Antibody side chains against a DUF2262 protein

The antibody Fv described here covers an acidic surface on a DUF2262 domain-containing protein from Bacillota. The site spans several strands, an adjoining loop bearing a tryptophan, one side of a helix and the end of the chain. All the structures and binding outcomes that follow are computed, and none is measured.

Target sequence: MNFDESLQQYTYEHEGVTFVWDEEPDCDFIDKVELLSKNYQENLNRIINFMLADLKEMYGEVSEEDVKNKLGKPIIDYNQGIVSYCEQTFDDWHLFEFEFLDDQFETLKCFSVNG

Starting design: VH: EVQLVESGGGLVQPGGSLRLSCAASGFTLILFETNWVRQAPGKGLEWVGEIGMEAYKGTTHYAESVKGRFTISRDDSKNSLYLQMNSLKTEDTAVYYCARLRQASFTLRRRGENESPWGQGTTVTVSS VL: DIVMTQTPLSLSVTPGQPASISCKSSQSLLTSSGKKFLNWVLQKPGQSPQRLIYEVSNRDSGVPDRFSGSGSGTDFTLKISRVEAEDVGVYYCMQYIYPPTFGQGTKLEIK

Structure prediction before any mutation:
């Protein structure tokens, strides 16, 4: 568990996913991290399709494969129910974010291009 | 309270250089995009440039009118933003503001950190 | 760069009457999910600018509910339902897809 000065949050990486907290998590955080990492990866196609129309509107011709290659590493704040993409390579101007309401990423909302 | 304070303005001759400072308080500067915006006498607002969040490696962008002459930087330890202005022209005469222009990320908005502070401005006059 | 065009450039209003300011962008400021890249900024006489409205229609904290923003695509409007003396100043629309750009400003005065 490391405090990341750039994010001003505690971070933990697991299988290509970064998890963040404002305060150090309870000592049993690893169970939630393992669950969400697995579920994120298993549901990546649904997550991509949730964002795809907006990304096409902003960036033109965009395929599902383009999104996979350009999103970069997700940052998950499960206490707030937010996924963020600070390393996306569609441009160098914007942060991508969305909300999730469940641990299976079945209900996604409020995709946003910020920054 | 969230605040930005500019300093470093003054009178300078064409071709000269000047460095503006912007001190932030009440928020952590590196978590936000921060902008320089200027206003020539009697004119509207003109965006000058920005520096992005540190998570984006602090990428800078500039208006075409200042590109190559102006440089934005940030000092994390002082929670301060800078505008280095070189090769100044009379058309650079303006009040210079530092400002947060965009709405904050979801994370920061849920913490109530969606302010859009502007400093009081610092005047740069480029004249012979 | 996206050009922002405001009308009118000057507006003189009797206190208590409504005011409306139009802003048109040279290209769409919306995504299909409703993300909106348009803010409104007010500069009162002798003061620094301040953001009034973000994402077309969201009032910043402390902004009275007589201010409302609306619009879609390329056409946006700021309305003041009942103008008060404290509302005088220059109103700017601003887009922020790529390089941020401002409209020319609309000066609001009291008759």

Antibody residues carry H: for the heavy chain or L: for the light chain, and target residues have no prefix. Numbering is sequential along each chain rather than by an antibody scheme.

At the start, the target's W93 lies among H:W47, H:E50, H:H61, H:R102 and CDR-L3. CDR-H3 reaches across the strands around I82, E97 and E99, while CDR-L1 meets the helix at D54 and E57. Each step is made on the best design so far and compared with it.

The first step, L:I97->Y in CDR-L3, leaves computed binding about level. Isoleucine hydrogen-bonds to H94 through its backbone, so tyrosine can keep that bond while also resting against M58. The added packing brings no clear benefit, and isoleucine stays.

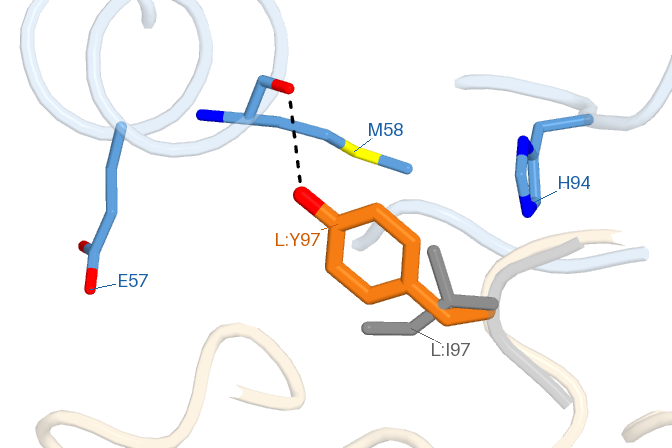
L:I97->Y near E57, M58 and H94, with the old side chain in gray, the new one in orange and target residues in blue. Throughout, dashed lines are the polar contacts of just the one model drawn; the text goes by what most predictions agree on, which may be fewer bonds.

With H:L31->D in CDR-H1, computed binding goes down. Leucine lies against L7 and Q8, whereas the aspartate variant cannot be placed reliably. Trading a nonpolar contact for a carboxylate near an acidic protein is a plausible cause, and leucine is retained.

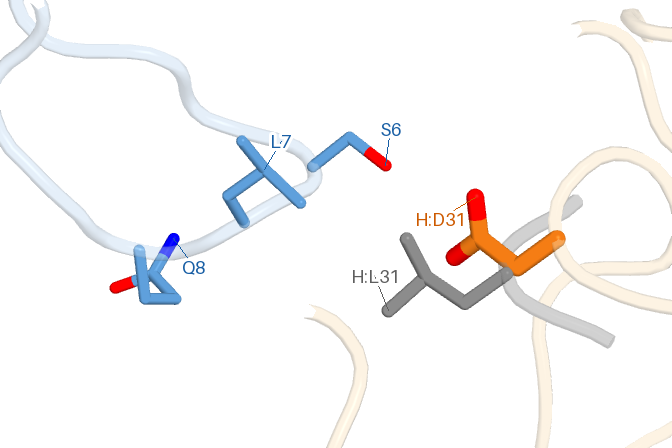
H:L31->D beside the target's S6, L7 and Q8.

Next comes L:T31->N in CDR-L1, and computed binding drops. Threonine sits against D54 on the helix. Its compact, branched shape may fit better than the longer amide, but the variant's modelled position is too uncertain to show this. The replacement is set aside.

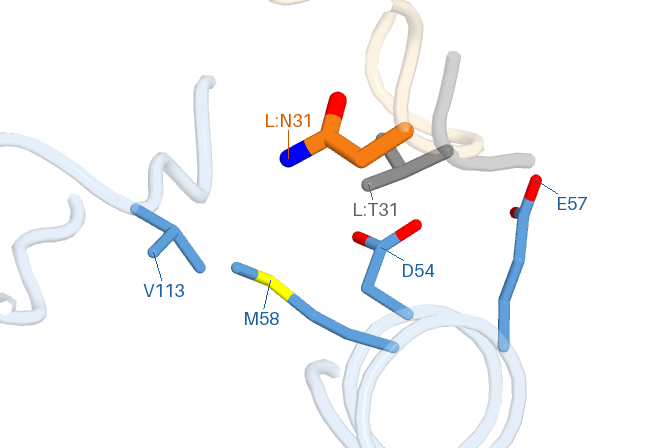
L:T31->N with D54, E57, M58 and V113 of the target.

The CDR-H3 replacement H:R102->Y lowers computed binding. Arginine contacts W93 and G115 and hydrogen-bonds to the backbone of G115, the last residue of the target as modelled. No dependable arrangement emerges for tyrosine, which presumably lacks the flexibility and positive charge that suit a chain terminus. Arginine remains.

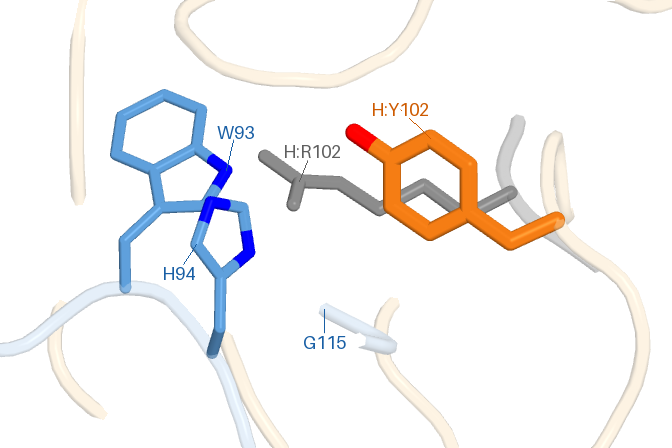
H:R102->Y alongside the target's W93, H94 and G115.

H:E33->A, in CDR-H1, sends computed binding up by a large margin. Glutamate lies against G115, while alanine makes no lasting contact with the target, and elsewhere L:Y98 gains packing against H94. The likely benefit is the removal of an unfavorable interaction: glutamate puts a negative charge near the target's terminal carboxylate, and it is costly to bury without a partner. The alanine variant becomes the best design so far.

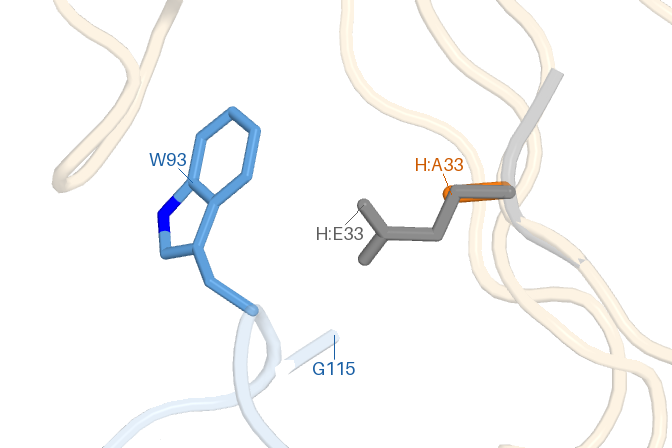
H:E33->A near W93 and G115 of the target.

After H:S105->G in CDR-H3, computed binding is essentially unchanged. Serine only grazes L95, E97 and N114, and glycine still brushes the last two. Elsewhere L:Y98 takes over from L:T31 against M58, H:F106 leaves F98, and L:S33 loses a hydrogen bond to D54. These shifts have little net effect, and serine is kept.

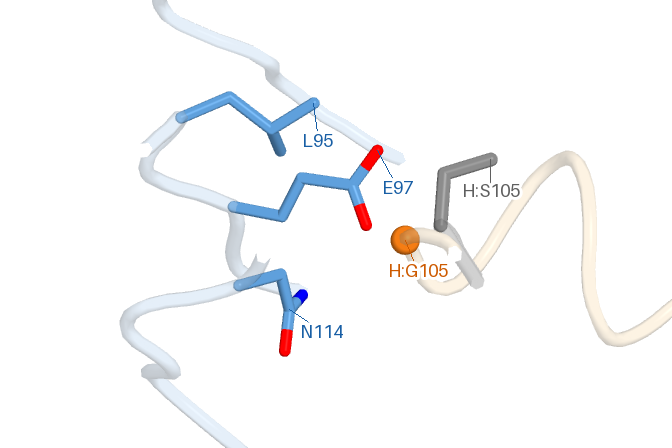
H:S105->G beside the target's L95, E97 and N114.

At the neighboring position, H:A104->I brings computed binding down. Alanine just reaches N114, whereas isoleucine presses against G115. New hydrogen bonds form to D92, W93 and E97, but packing is lost between H:M53 and L95, H:Y56 and H94, and H:F106 and F98. The bulkier side chain may shift how the heavy-chain loops sit, at a cost those bonds do not repay. Alanine stays.

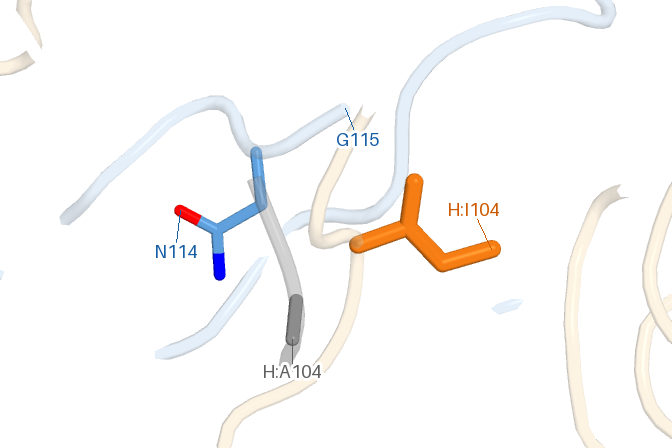
H:A104->I with N114 and G115 of the target.

With H:E50->Y in CDR-H2, computed binding falls steeply. Glutamate forms part of the wall around W93, and the tyrosine variant has no well-defined placement. A rigid ring may crowd the space that the tryptophan occupies. The design keeps glutamate.

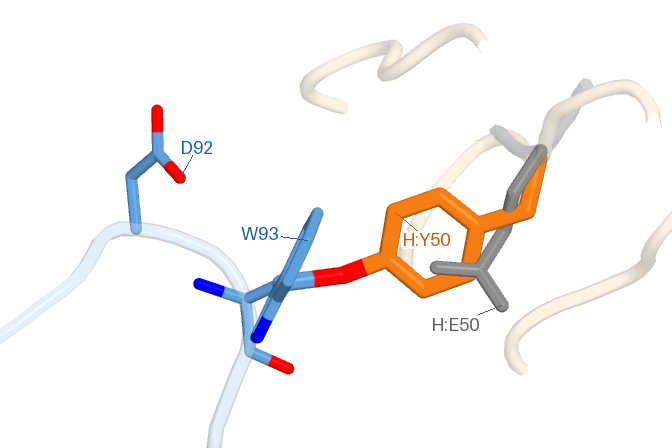
H:E50->Y next to the target's D92 and W93.

H:F106->L, in CDR-H3, raises computed binding. Phenylalanine spreads over I82, E97, F98, E99, C110 and S112. Leucine covers only I82, E97 and E99 but preserves the hydrogen bond from its own backbone to E97. The contacts alone do not explain the gain, though a smaller, more flexible nonpolar group may settle onto the strands with less strain. Leucine is carried forward.

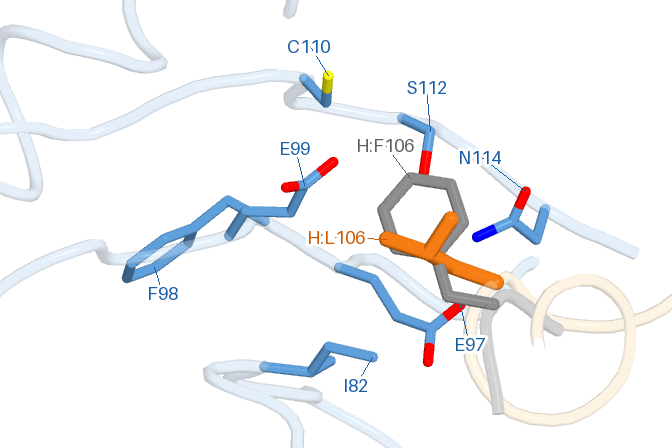
H:F106->L among the target's I82, E97, F98, E99, C110 and S112.

The following step, H:T107->R, moves computed binding up. Threonine hydrogen-bonds to E97. Arginine gives that up and reaches farther, bonding to the backbone of L7, lying along Q9 and forming a salt bridge with D22. Its length and charge seem to suit this acidic region, and it enters the best design so far.

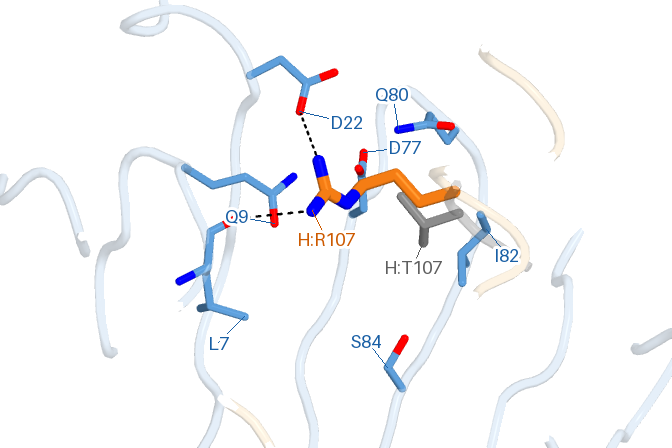
H:T107->R with target residues including L7, Q9, D22 and Q80.

For L:Y96->F in CDR-L3, computed binding holds about steady. Either ring makes only glancing contact with H94 and G115, so the hydroxyl appears to matter little. H:I30 picks up contact with S6, while H:R102 loses its bond to the G115 backbone. Tyrosine is left in place.

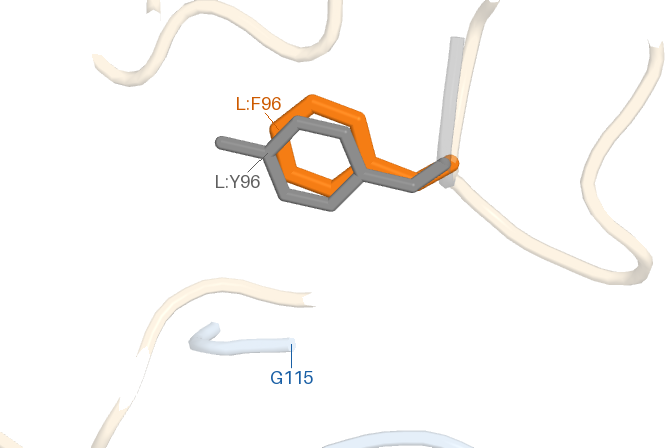
L:Y96->F near the target's G115.

H:E50->Y returns, now alongside H:L106 and H:R107, and computed binding goes down sharply. This time tyrosine can be placed: it packs against W93, as glutamate does, and adds a hydrogen bond to that residue's backbone. CDR-L1 gains packing along F111 to V113, but H:H61 loses packing on D92, and the bonds from H:A104 to N114 and H:R107 to L7 disappear. The ring may fit only by displacing other parts of the interface, which would agree with its earlier result. Glutamate again stays.

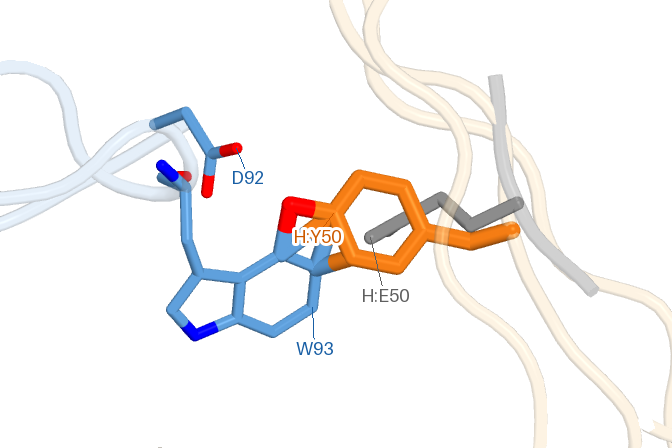
H:E50->Y with D92 and W93 of the target.

H:S105->Q makes no appreciable difference to computed binding. Glutamine skims L95, E97 and N114 just as serine does. Together with the glycine result, this suggests that the side chain here contributes little, and serine remains.

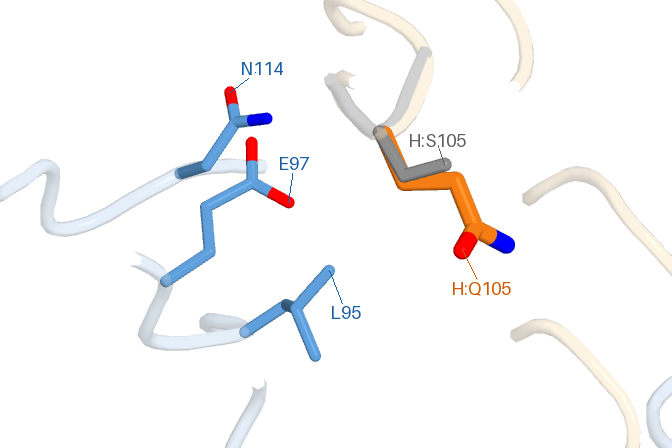
H:S105->Q alongside the target's L95, E97 and N114.

Back in CDR-H2, H:Y56->W takes computed binding down. In the best design so far, tyrosine touches only C86, and tryptophan extends that to H94 and L95. Elsewhere L:F37 gains V113, but H:R109 exchanges its salt bridge with E97 for a hydrogen bond to N114, and L:K35 loses its own bond to N114. The polar losses may outweigh the broader packing of the large ring, and the replacement is dropped.

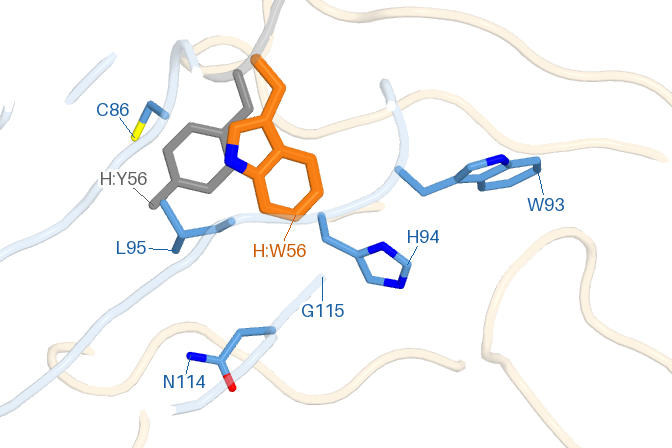
H:Y56->W with target residues including C86, H94, L95 and N114.

With L:K35->N in CDR-L1, computed binding rises. Lysine hydrogen-bonds to N114. The shorter asparagine instead bonds to D54 and to the backbones of F111 and V113, and nestles against S112 and V113. An amide can both donate and accept hydrogen bonds, which probably helps it link the helix to the target's terminal segment. CDR-H3 adjusts too: H:L106 trades I82 for F98, H:R109 bonds to S112, H:A104 releases N114, and H:R107 loses its D22 salt bridge while gaining a backbone bond to Q80. Asparagine is adopted.

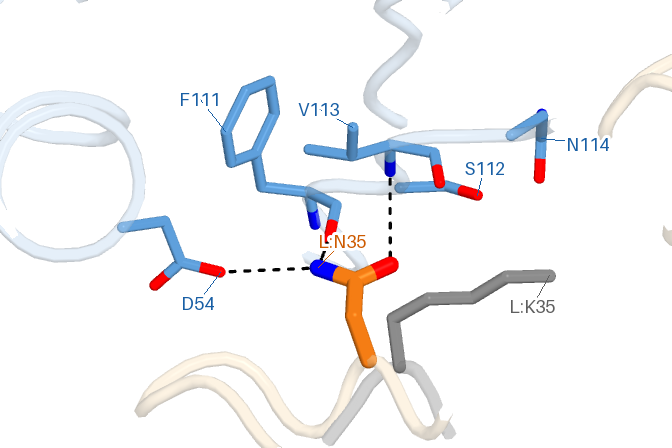
L:K35->N near the target's D54 and F111 through N114.

H:Y56->M and H:R107->S are made together, and computed binding goes up. At this stage tyrosine contacts C86 and bonds to the H94 backbone, whereas methionine forgoes the bond and lies across C86, H94 and L95. Serine retains arginine's backbone bonds to Q80 and E97, and swaps packing on I82 for a side-chain bond to Q80. Elsewhere H:L106 gains S112 and L:P99 gains W93, while hydrogen bonds from H:H61, H:R102 and L:Y96 to D92 or W93 are lost. Methionine may cover the same patch as tryptophan with less disturbance, but neither replacement can be credited alone. Both are kept.

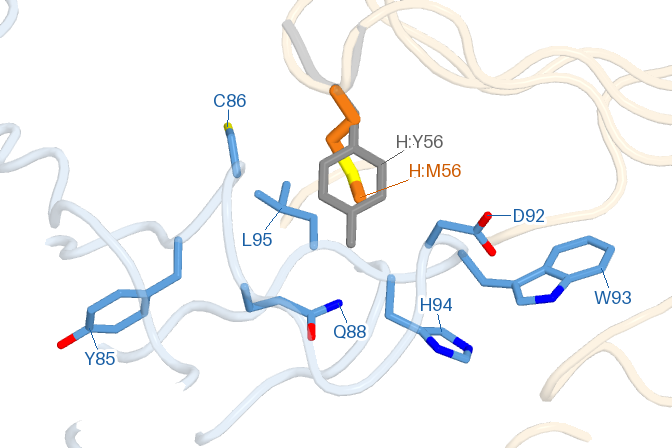
H:Y56->M among target residues including C86, W93, H94 and L95.

This last variant is the best of the series, with computed binding far above that of the start. It carries H:E33->A, H:Y56->M, H:F106->L, H:T107->S (by way of arginine) and L:K35->N.

Final design: VH: EVQLVESGGGLVQPGGSLRLSCAASGFTLILFATNWVRQAPGKGLEWVGEIGMEAMKGTTHYAESVKGRFTISRDDSKNSLYLQMNSLKTEDTAVYYCARLRQASLSLRRRGENESPWGQGTTVTVSS VL: DIVMTQTPLSLSVTPGQPASISCKSSQSLLTSSGNKFLNWVLQKPGQSPQRLIYEVSNRDSGVPDRFSGSGSGTDFTLKISRVEAEDVGVYYCMQYIYPPTFGQGTKLEIK

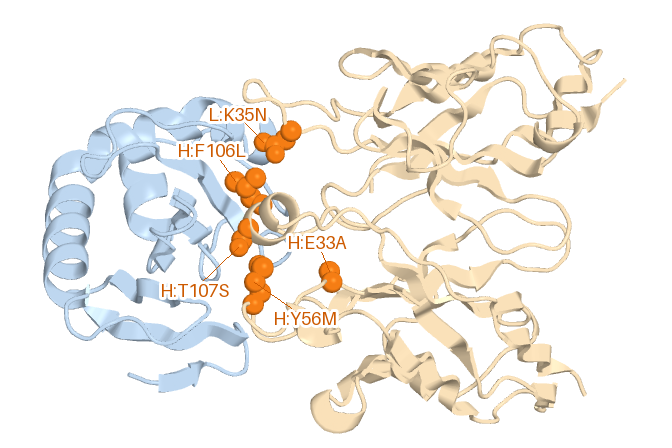
The whole final complex, with the target in pale blue, the binder in pale orange and side chains that differ from the start as orange spheres.

The predictions favor a binder that encloses W93 without crowding it, using H:W47, H:E50, H:H61, H:R102, L:Y98 and L:P99. Along the strands, they favor leucine over phenylalanine at H:106, with the CDR-H3 backbone bonded to E97 and Q80. Nearby, H:R110 pairs with E99 and H:R111 with D22 and D77, although neither arginine is varied here. A flexible methionine at H:56 over C86, H94 and L95 is favored in combination with a small, polar serine at H:107. At the helix, L:T31, L:S32 and L:S33 supply hydrogen bonds to D54 and E57, and a short amide at L:35 is preferred to lysine despite the target's acidity.

The same predictions argue against acidic side chains at H:31 and H:33, where leucine and alanine respectively do better. They also disfavor tyrosine at H:102 and especially at H:50, tryptophan at H:56, isoleucine at H:104 and asparagine at L:31, while the replacements tried at H:105, L:96 and L:97 matter little. Every side chain changed in the final design is smaller than its starting counterpart, so computed binding on this surface seems to depend more on fit and well-placed polar groups than on added bulk.